# Redesigning a nanobody against bacterioferritin

The surface covered by this nanobody lay on bacterioferritin, a bacterial iron-storage protein. It comprised a glutamate-rich helical face, an adjoining loop and a few residues near the C-terminus. All structures and binding outcomes here were computational predictions, and none came from an assay.

Target sequence: MVQKASSKLTDMLNKAIAREIQVSVQYMWQHVMAKGMNSAEVAEVFEEVAISEMKHAEKIAERIFYFDITPTTKPDPIKVGGTLAEMLEADAKAEEEAIDLYKQIIKQADSEGDSTTRLLFEQILADEEEHHDRFTTLLGK

Starting nanobody: EVQLVESGGGLVQAGESLRLSCAASGSISNAYTVGWYRQPPGKQREGVAAITRNGRTSYAESVKGRFAISKANAKNTVYLQMNSLRPEDTAVYYCKVSLRRGSYWGQGTQVTVSS

Structure prediction before any mutation:
């Protein structure tokens, strides 16, 4: 009838929200701090991806609120600073961690018959794989 | 896919000004950056100026305060105003457009600044 979610799934959704808040701020700050001729192109990528991540946070928060769970406002640790290469390395690693988590969320949602959460995270996962590709390409990998 | 044609180069004396233009065969409004690079005689190509799709500009330290980049999206053209030119500004100047999947370069225009 009306979809319900286990505490395991809603805990994972809050983990996703915390990560999305973290990277939306991290990437936007990197956009601001990446200055000079050598960074101009990459800074635009940081801004574009940061906006995408905040939209992910919104969608996940809407979903967890549908389950009457208050979305977390506490971000995961934000990592800024360093060289442009260090920024890109940190970001690529952050995307890898999100890809792993979102695959787990997809599996958990499917096991609970939660087709809407599964679809949402399949769409978000595709975006995260694209972000990972962009960051690794900019690193020259 | 995008062709770039630079113009406005030439021979000038130190202290004079030049304006370079780069005409693109297609839209540059969605490019991450459009900009100018230069290759001085016997040296590697180096960045000069860039402008982002939202209008944010960046400059090499050696040209700050003397050069100004601008773009006219409706004309698919990027400009480099070069003031207070010095002999060390002598180079072939290249236009570059950066897109998600790659970059496109013009053929270059020679700028020669005599003392």
């Amino acid at each position: 009838m009306v979809q319900k979610a286990s505490s395991k799934l809603t805990d994972m959704l809050n983990k996703a929200i915390a990560r999305e808040i973290q990277v939306s701020v991290q990437y936007m700050w990197q956009h601001v701090m990446a200055k000079g001729m050598n960074s101009a192109e990459v800074a635009e990528v940081f801004e574009e991806v940061a906006i995408s991540e905040m939209k992910h946070a919104e969608k996940i928060a809407e979903r967890i609120f549908y389950f009457d769970i208050t979305p977390t406002t506490k971000p995961d640790p934000i990592k800024v600073g360093g060289t442009l290469a260090e920024m890109l390395e940190a970001d690529a690693k952050a995307e890898e961690e999100a890809i792993d988590l979102y695959k787990q969320i997809i599996k958990q949602a499917d096991s609970e018959g939660d087709s809407t959460t599964r679809l949402l995270f399949e769409q978000i996962l595709a975006d995260e794989e694209e972000h990972h590709d962009r960051f690794t390409t900019l690193l020259g990998k | 896919e995008v062709q770039l044609v630079e113009s406005g180069g030439g021979l000038v004396q130190a202290g004079e000004s030049l304006r370079l233009s780069c005409a693109a065969s297609g839209s540059i409004s969605n490019a991450y950056t459009v900009g100018w690079y230069r290759q001085p005689p016997g040296k590697q190509r180096e960045g000069v100026a860039a402008i982002t799709r939202n209008g944010r500009t960046s400059y090499a330290e050696s040209v700050k305060g003397r050069f100004a980049i601008s773009k006219a999206n409706a004309k698919n053209t990027v400009y480099l105003q070069m003031n207070s030119l010095r002999p060390e500004d002598t180079a072939v100047y290249y236009c570059k457009v950066s897109l998600r999947r790659g970059s496109y370069w013009g053929q270059g225009t020679q700028v020669t600044v005599s003392s």

Numbering runs sequentially along each chain, with no antibody scheme applied. Each candidate was made from, and compared with, the best design so far, called the parent. Replaced residues always belong to the binder, and the partners they touch belong to the target.

## N54S+S58R

Both replacements fell in CDR2. The starting design had no dependable pose, so Asn54 and Ser58 had no assignable contacts. The bottom line was improved predicted binding, and this candidate became the parent.

Arg58 hydrogen-bonded to the backbone of the target's Ala34 and Gly36 and lay against Lys35 and Ala40, while Ser54 found no stable partner. Arginine's reach may have helped anchor the target loop, though neither replacement was tested alone.

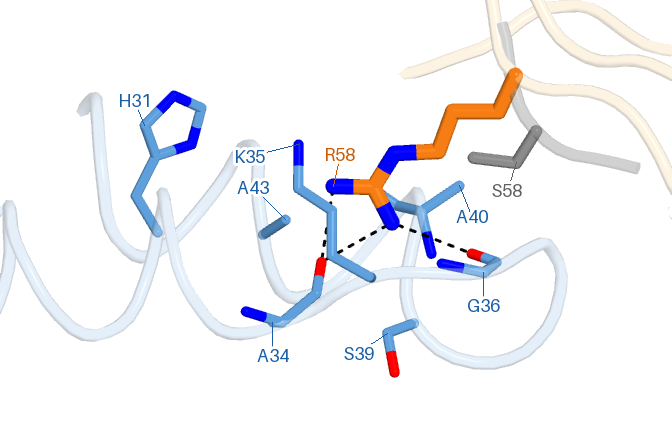
S58R beside the target's Ala34, Lys35, Gly36 and Ala40, with the old side chain gray, the new one orange and target residues blue. These views use one predicted model apiece and draw its polar contacts as dashes; the text goes by what most predictions agree on, which may be fewer bonds.

## T57K+R58W+R100K+S103D

In CDR2, Thr57 had no lasting contact and Arg58 held the target loop. In CDR3, Arg100 formed a salt bridge with Glu130 but sat near the like-charged Arg134, and Ser103 grazed Glu41. Against the parent, this candidate won on predicted affinity, and all four replacements were carried forward.

Trp58 traded the backbone hydrogen bonds for packing against Lys35, Gly36 and Met37. Lys100 bridged Glu48 and Glu130, Lys57 stayed unengaged, and Asp103 sat close to the similarly charged Glu41. Elsewhere, the binder's Thr33 met Glu41 and Ser54 gained hydrogen bonds to Glu44, while Arg56 lost a salt bridge to Glu47. Broader loop packing and better charge pairing were both plausible contributors.

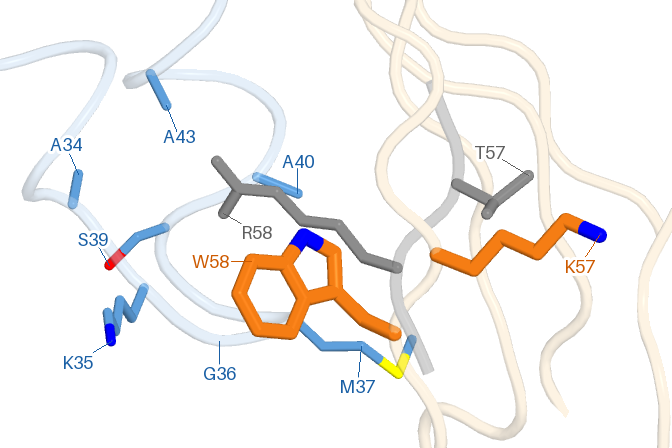
R58W and T57K near the target's Lys35, Gly36 and Met37.

## T52I+R56S+W58S+Y59D

Within CDR2, Thr52 rested on Glu44, Trp58 covered the target loop and Tyr59 brushed Met37. Arg56 paired with Glu44 and hydrogen-bonded to the backbone of His31 and Val32. With these replacements, the modelled association seemed to deteriorate sharply.

No reliable pose emerged. Serines were probably too short to stand in for arginine and tryptophan, but the blame could not be divided.

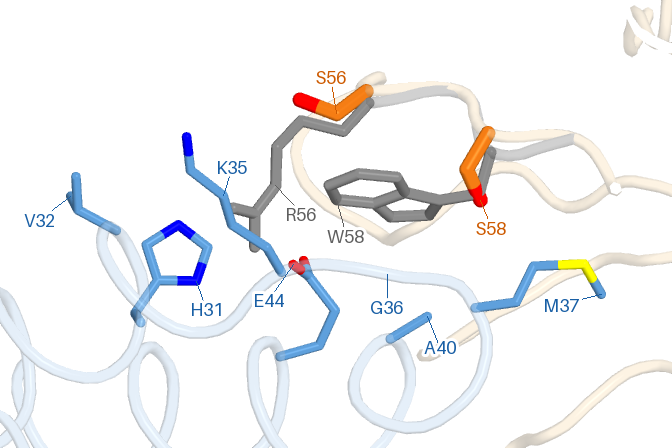
W58S and R56S laid onto the parent's pose, near the target's His31, Val32, Met37 and Glu44.

## Y59Q+S98N

Tyr59 had only a glancing contact with Met37, and Ser98 in CDR3 lay against Glu41. The prediction was that this candidate might well bind less tightly than the parent.

Its placement was uncertain. Asparagine may have crowded Glu41, or the tyrosine may have supported CDR2.

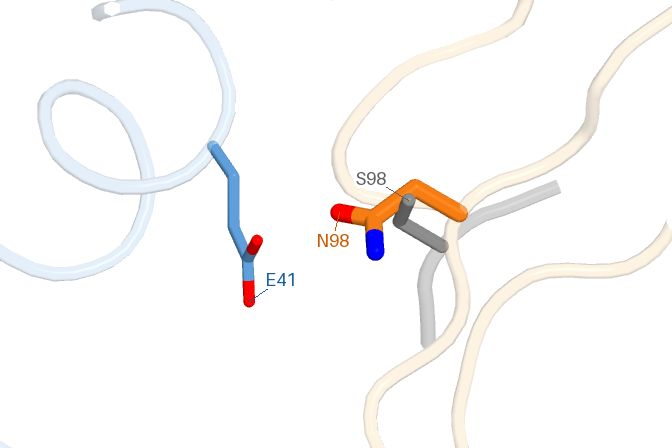
S98N beside the target's Glu41.

## Y32F+R53G+R56F+D103G

Tyr32 in CDR1 nestled among Glu41, Glu44, Val45 and Glu48, hydrogen-bonding to Glu48 and Arg134. Arg53 in CDR2 bound the Glu44 backbone and formed salt bridges with Glu47 and Glu48. Arg56 paired with Glu44, and Asp103 sat near Glu41. Against the parent, this set likely lost by a wide margin on predicted binding.

The candidate could not be placed with confidence. Removing the tyrosine hydroxyl and both positive charges presumably outweighed any relief of repulsion at position 103.

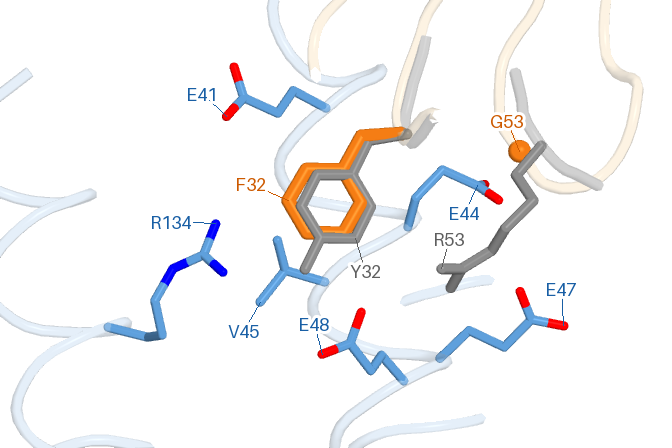
Y32F and R53G overlaid on the parent's pose, among the target's Glu44, Glu47, Glu48 and Arg134.

## T33I+R53Q+S54N+W58S

Thr33 in CDR1 touched Ala40 and Glu41, Arg53 paired with Glu47 and Glu48, Ser54 hydrogen-bonded to Glu44, and Trp58 covered the loop. The bottom line was much poorer predicted binding.

No trustworthy pose was found. Lost charge, lost loop packing and extra bulk at position 33 could each have contributed.

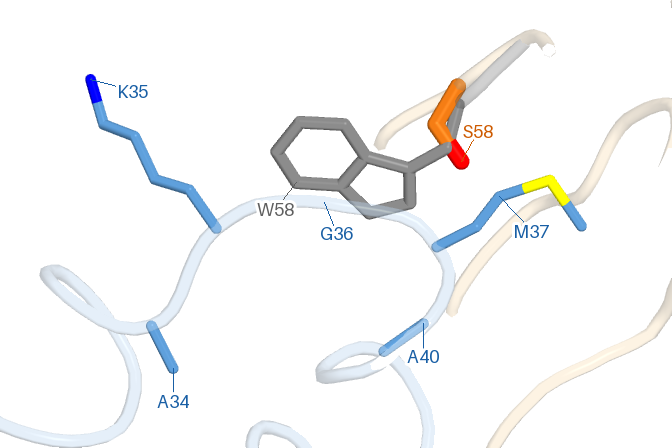
W58S laid onto the parent's pose, at the target's Lys35, Gly36 and Met37.

## Y32I+S54T+Y59V+D103H

Tyr32 and Ser54 both engaged the acidic helix, Tyr59 skimmed Met37, and Asp103 neighbored Glu41. Against the parent, this candidate lost heavily on computed affinity.

Its pose was unresolved. Isoleucine has neither tyrosine's flat ring nor its hydroxyl, which made Y32I a reasonable but unconfirmed suspect.

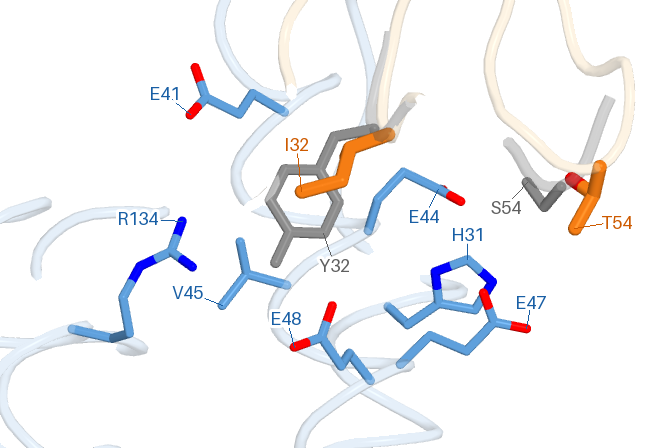
Y32I and S54T superimposed on the parent's pose, near the target's Glu44, Val45, Glu48 and Arg134.

## S54N+W58E

Ser54 hydrogen-bonded to Glu44, and Trp58 lay across Lys35, Gly36 and Met37. With this pair, the modelled association seemed to hold, and the parent was retained.

Asn54 only grazed His31 and Glu44. Glu58 hydrogen-bonded to the Gly36 backbone and still leaned on Gly36 and Met37. The binder's Arg56 lost its Glu44 salt bridge and came near the positive Lys35. The tie suggested that position 58 did not need a ring and that the Ser54 hydrogen bonds could be spared in this setting.

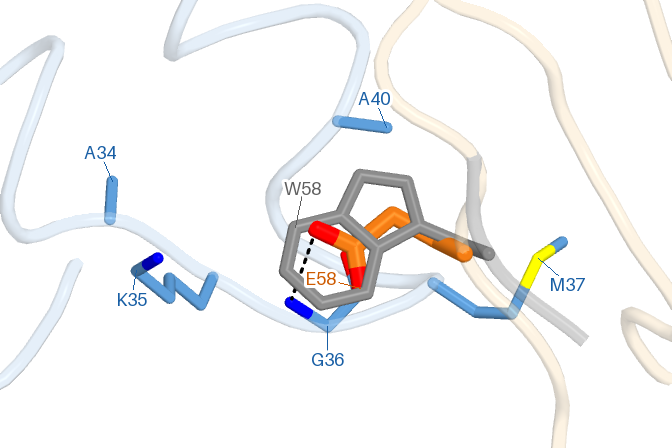
W58E against the target's Lys35, Gly36 and Met37.

## S54N+W58S

The same parent residues were replaced: Ser54 at Glu44, and Trp58 on the loop. By prediction, this candidate might well bind far less tightly than the parent.

It gave no credible pose. Because it differed from the preceding candidate only at position 58, serine was responsible for the gap between them, probably by falling short of a loop that glutamate could reach.

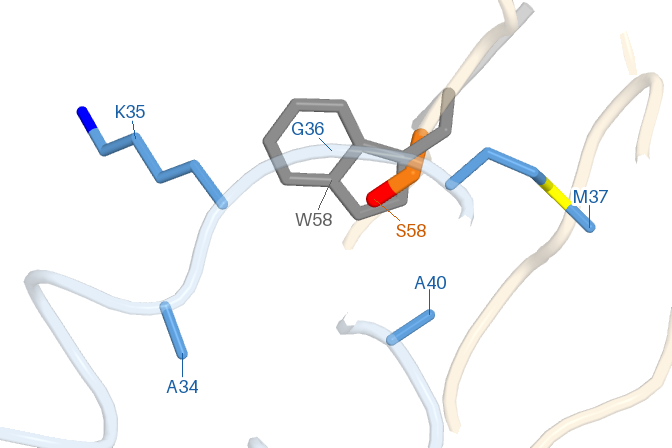
W58S beside the target's Lys35, Gly36 and Met37.

## S98N

Ser98 lay against Glu41. Against the parent, this single replacement likely lost on predicted binding.

Asn98 kept that contact and added a hydrogen bond to Glu41, and the binder's Lys100 came to rest on Arg134. However, Thr33 lost its contact with Glu41 and Arg56 its salt bridge to Glu44. The larger side chain may have shifted the interface at a cost that the new bond did not repay.

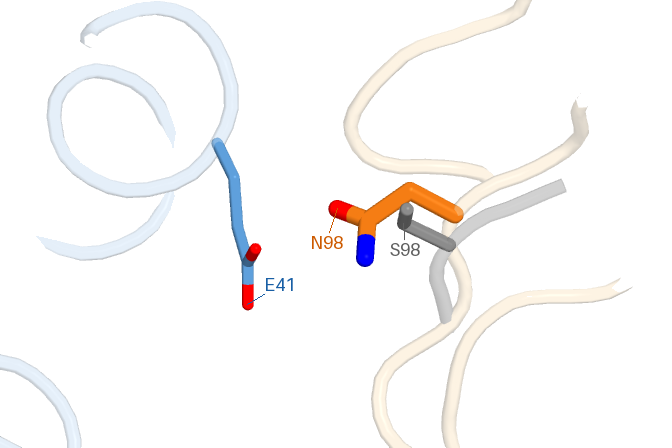
S98N next to the target's Glu41.

## S54N+R56K+W58S+K100R

Ser54 and Arg56 engaged Glu44, Trp58 covered the loop, and Lys100 bridged Glu48 and Glu130. The bottom line was poorer predicted binding.

The pose was uncertain even though the positive charges were preserved. The loss was milder than with S54N+W58S alone, a difference that the available contacts did not explain.

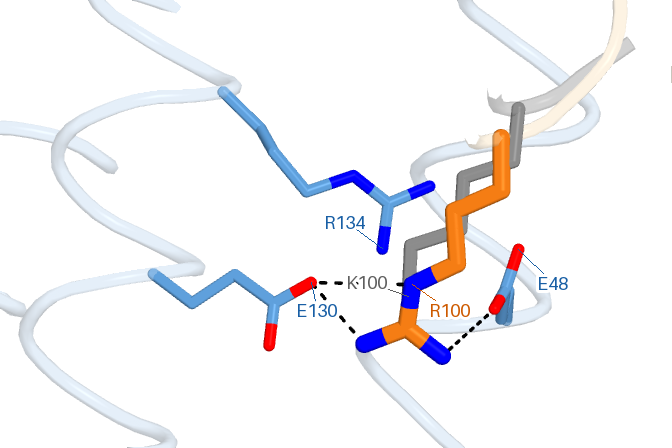
K100R near the target's Glu48, Glu130 and Arg134.

## Y32R+A50F+S54K+W58M

Tyr32 and Ser54 sat on the acidic helix, while Ala50 in CDR2 and Trp58 both touched Met37. Against the parent, this candidate lost badly on modelled affinity.

No dependable pose remained. Added positive charge was evidently not enough: Arg32 might have been repelled by the target's Arg134, and Phe50 might have collided with Met37.

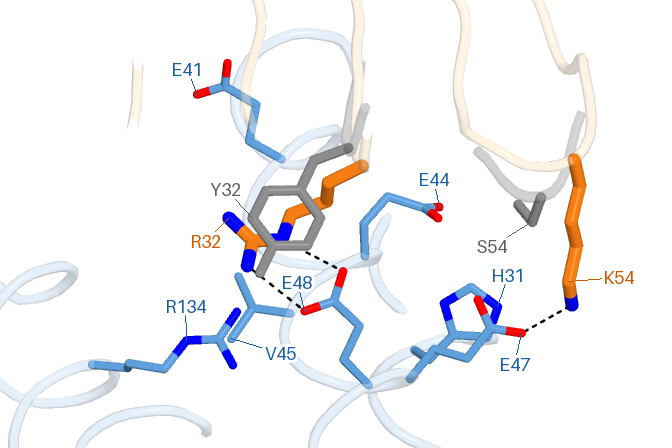
Y32R and S54K near the target's Glu44, Glu47, Glu48 and Arg134.

## Y32F+T52N+R56G+Y59D

Tyr32 hydrogen-bonded to Glu48 and Arg134, Thr52 and Arg56 met Glu44, and Tyr59 brushed Met37. With this set, the predicted association seemed to deteriorate severely.

The binder had no clear placement. Losing the tyrosine hydroxyl and the whole arginine side chain, while bringing aspartate toward an acidic surface, offered several inseparable explanations.

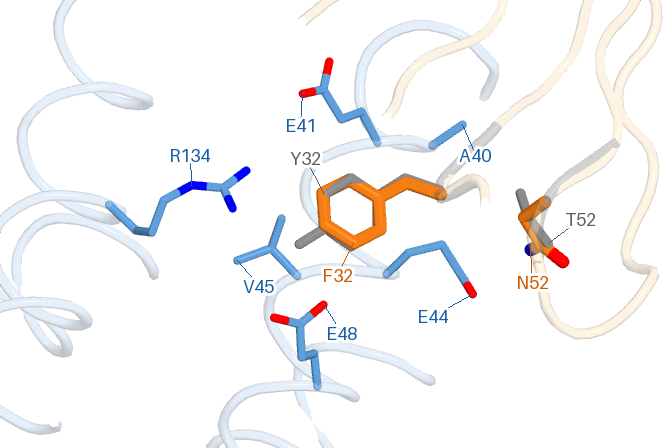
Y32F and T52N laid onto the parent's pose, near the target's Ala40, Glu44, Glu48 and Arg134.

## W58S+D103P

Trp58 covered the loop, and Asp103 lay near the like-charged Glu41. The models indicated that this candidate might well bind less tightly than the parent.

No convincing pose resulted. Any benefit from removing the negative charge was apparently offset by lost loop packing, or by proline constraining CDR3.

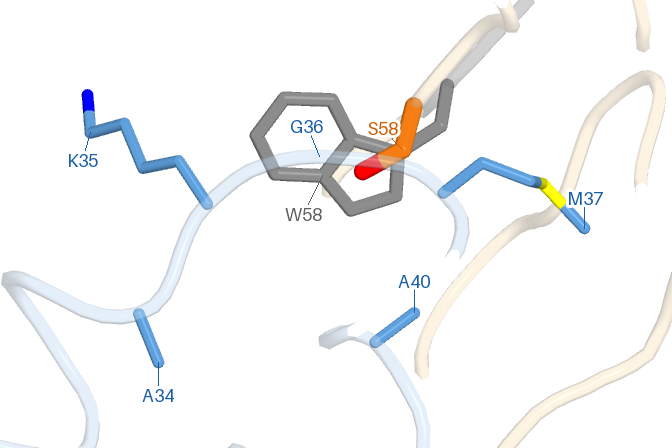
W58S at the target's Lys35, Gly36 and Met37.

## T33A

Thr33 pressed against Ala40 and Glu41. Against the parent, T33A likely won on predicted binding, and by a large margin. It became the new parent.

Ala33 kept the Ala40 contact and no longer touched Glu41, while the binder's Asp103 gained a salt bridge to the target's terminal Lys141. Trimming the branched side chain may have relieved crowding and let the binder settle more favorably. This reading also fitted the decline of the earlier candidate carrying the bulkier Ile33.

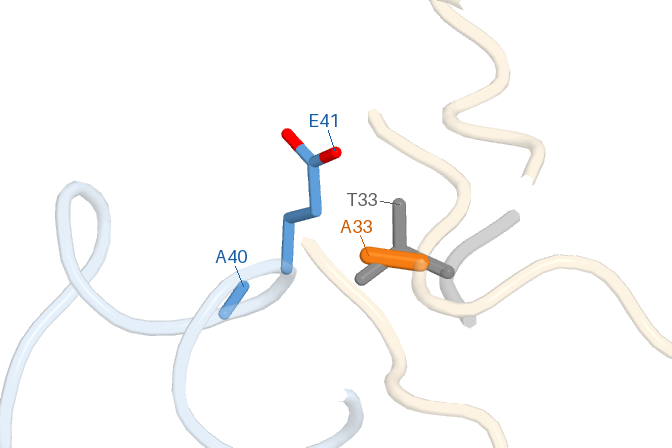
T33A beside the target's Ala40 and Glu41.

## R56F+W58S

Arg56 held Glu44 and the backbone of His31 and Val32, and Trp58 covered the loop. The bottom line was far poorer predicted binding.

No reliable pose was obtained. Phenylalanine could supply neither the charge nor the side-chain hydrogen bonds, and serine probably left the loop uncovered.

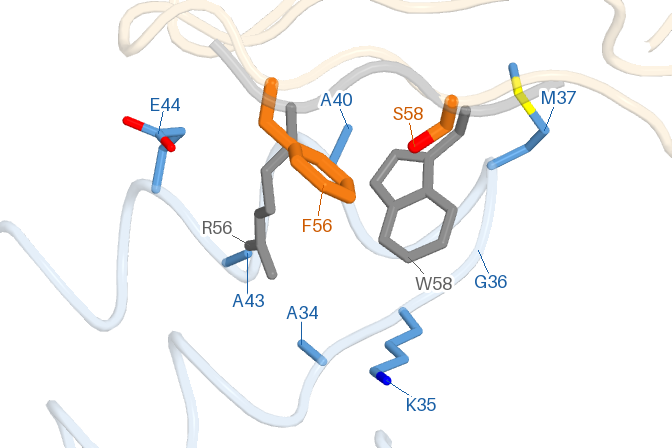
W58S and R56F near the target's Lys35, Gly36, Met37 and Glu44.

## S54R+K100N

Ser54 hydrogen-bonded to Glu44, and Lys100 now paired with Glu130 while lying near Arg134. Against the parent, this candidate lost substantially on computed affinity.

Its placement was unresolved. Arginine may have been too large between the binder's Arg53 and Arg56, and neutral asparagine could not maintain the Glu130 salt bridge. Either could have mattered.

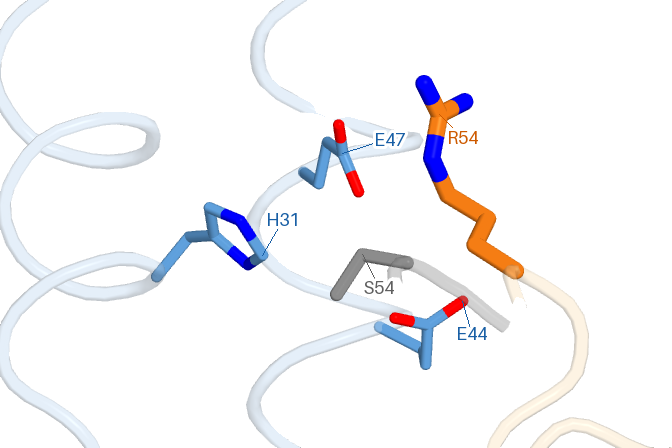
S54R near the target's His31, Glu44 and Glu47.

## R56L

Arg56 linked the backbone of His31 and Val32 with the side chain of Glu44. With leucine there, the modelled association seemed to deteriorate drastically.

This replacement alone left no dependable pose, suggesting that the site needed arginine's polar, charged tip. The backbone bonds may have mattered most, since S54N+W58E had tied despite losing the salt bridge.

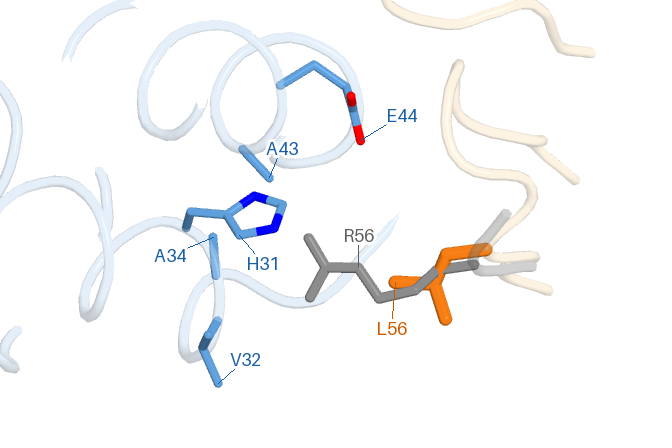
R56L near the target's His31, Val32 and Glu44.

## The best design

The T33A candidate was the best overall, differing from the start by T33A+N54S+T57K+S58W+R100K+S103D. Its predicted binding was far better than the starting design's, although confidence in the modelled interface was only moderate.

Final nanobody: EVQLVESGGGLVQAGESLRLSCAASGSISNAYAVGWYRQPPGKQREGVAAITRSGRKWYAESVKGRFAISKANAKNTVYLQMNSLRPEDTAVYYCKVSLKRGDYWGQGTQVTVSS

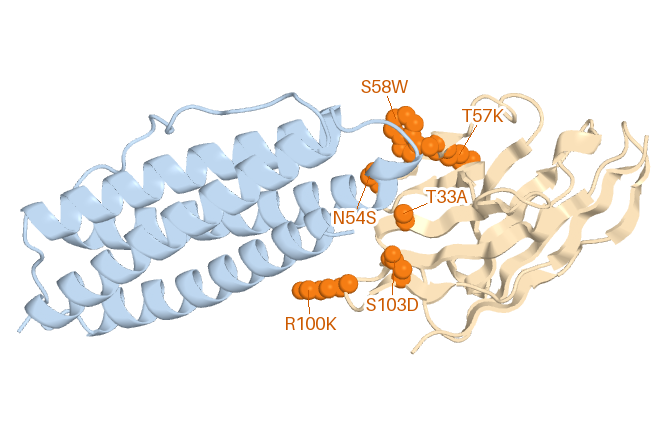
The whole final complex, with the target pale blue, the binder pale orange and side chains that differ from the start shown as orange spheres.

## What this target wants from a binder

On the target's acidic helix, the predictions favored well-placed polar and positive side chains. The binder's Arg56 had the most direct support, engaging Glu44 and the His31 and Val32 backbone. Arg53 paired with Glu48, Thr52 and Ser54 met Glu44, and Tyr32 combined packing with hydrogen bonds to Glu48 and Arg134, though these four were only ever replaced in combinations.

At the target loop, the models favored a side chain at binder position 58 long enough to reach Gly36 and Met37. Tryptophan served, as did glutamate alongside Asn54, and the binder's Ala50 and framework Tyr37 also rested on Met37. Opposite Ala40 and Glu41, small residues were preferred: alanine at 33 and serine at 98. Toward the target's C-terminus, the binder's Lys100 and Asp103 paired with Glu130 and Lys141 respectively, although each also had a like-charged neighbor.

The predictions argued against a hydrophobic residue at 56, serine at 58 and extra bulk at 33 or 98. They also gave no support to adding positive charge merely because the surface was acidic.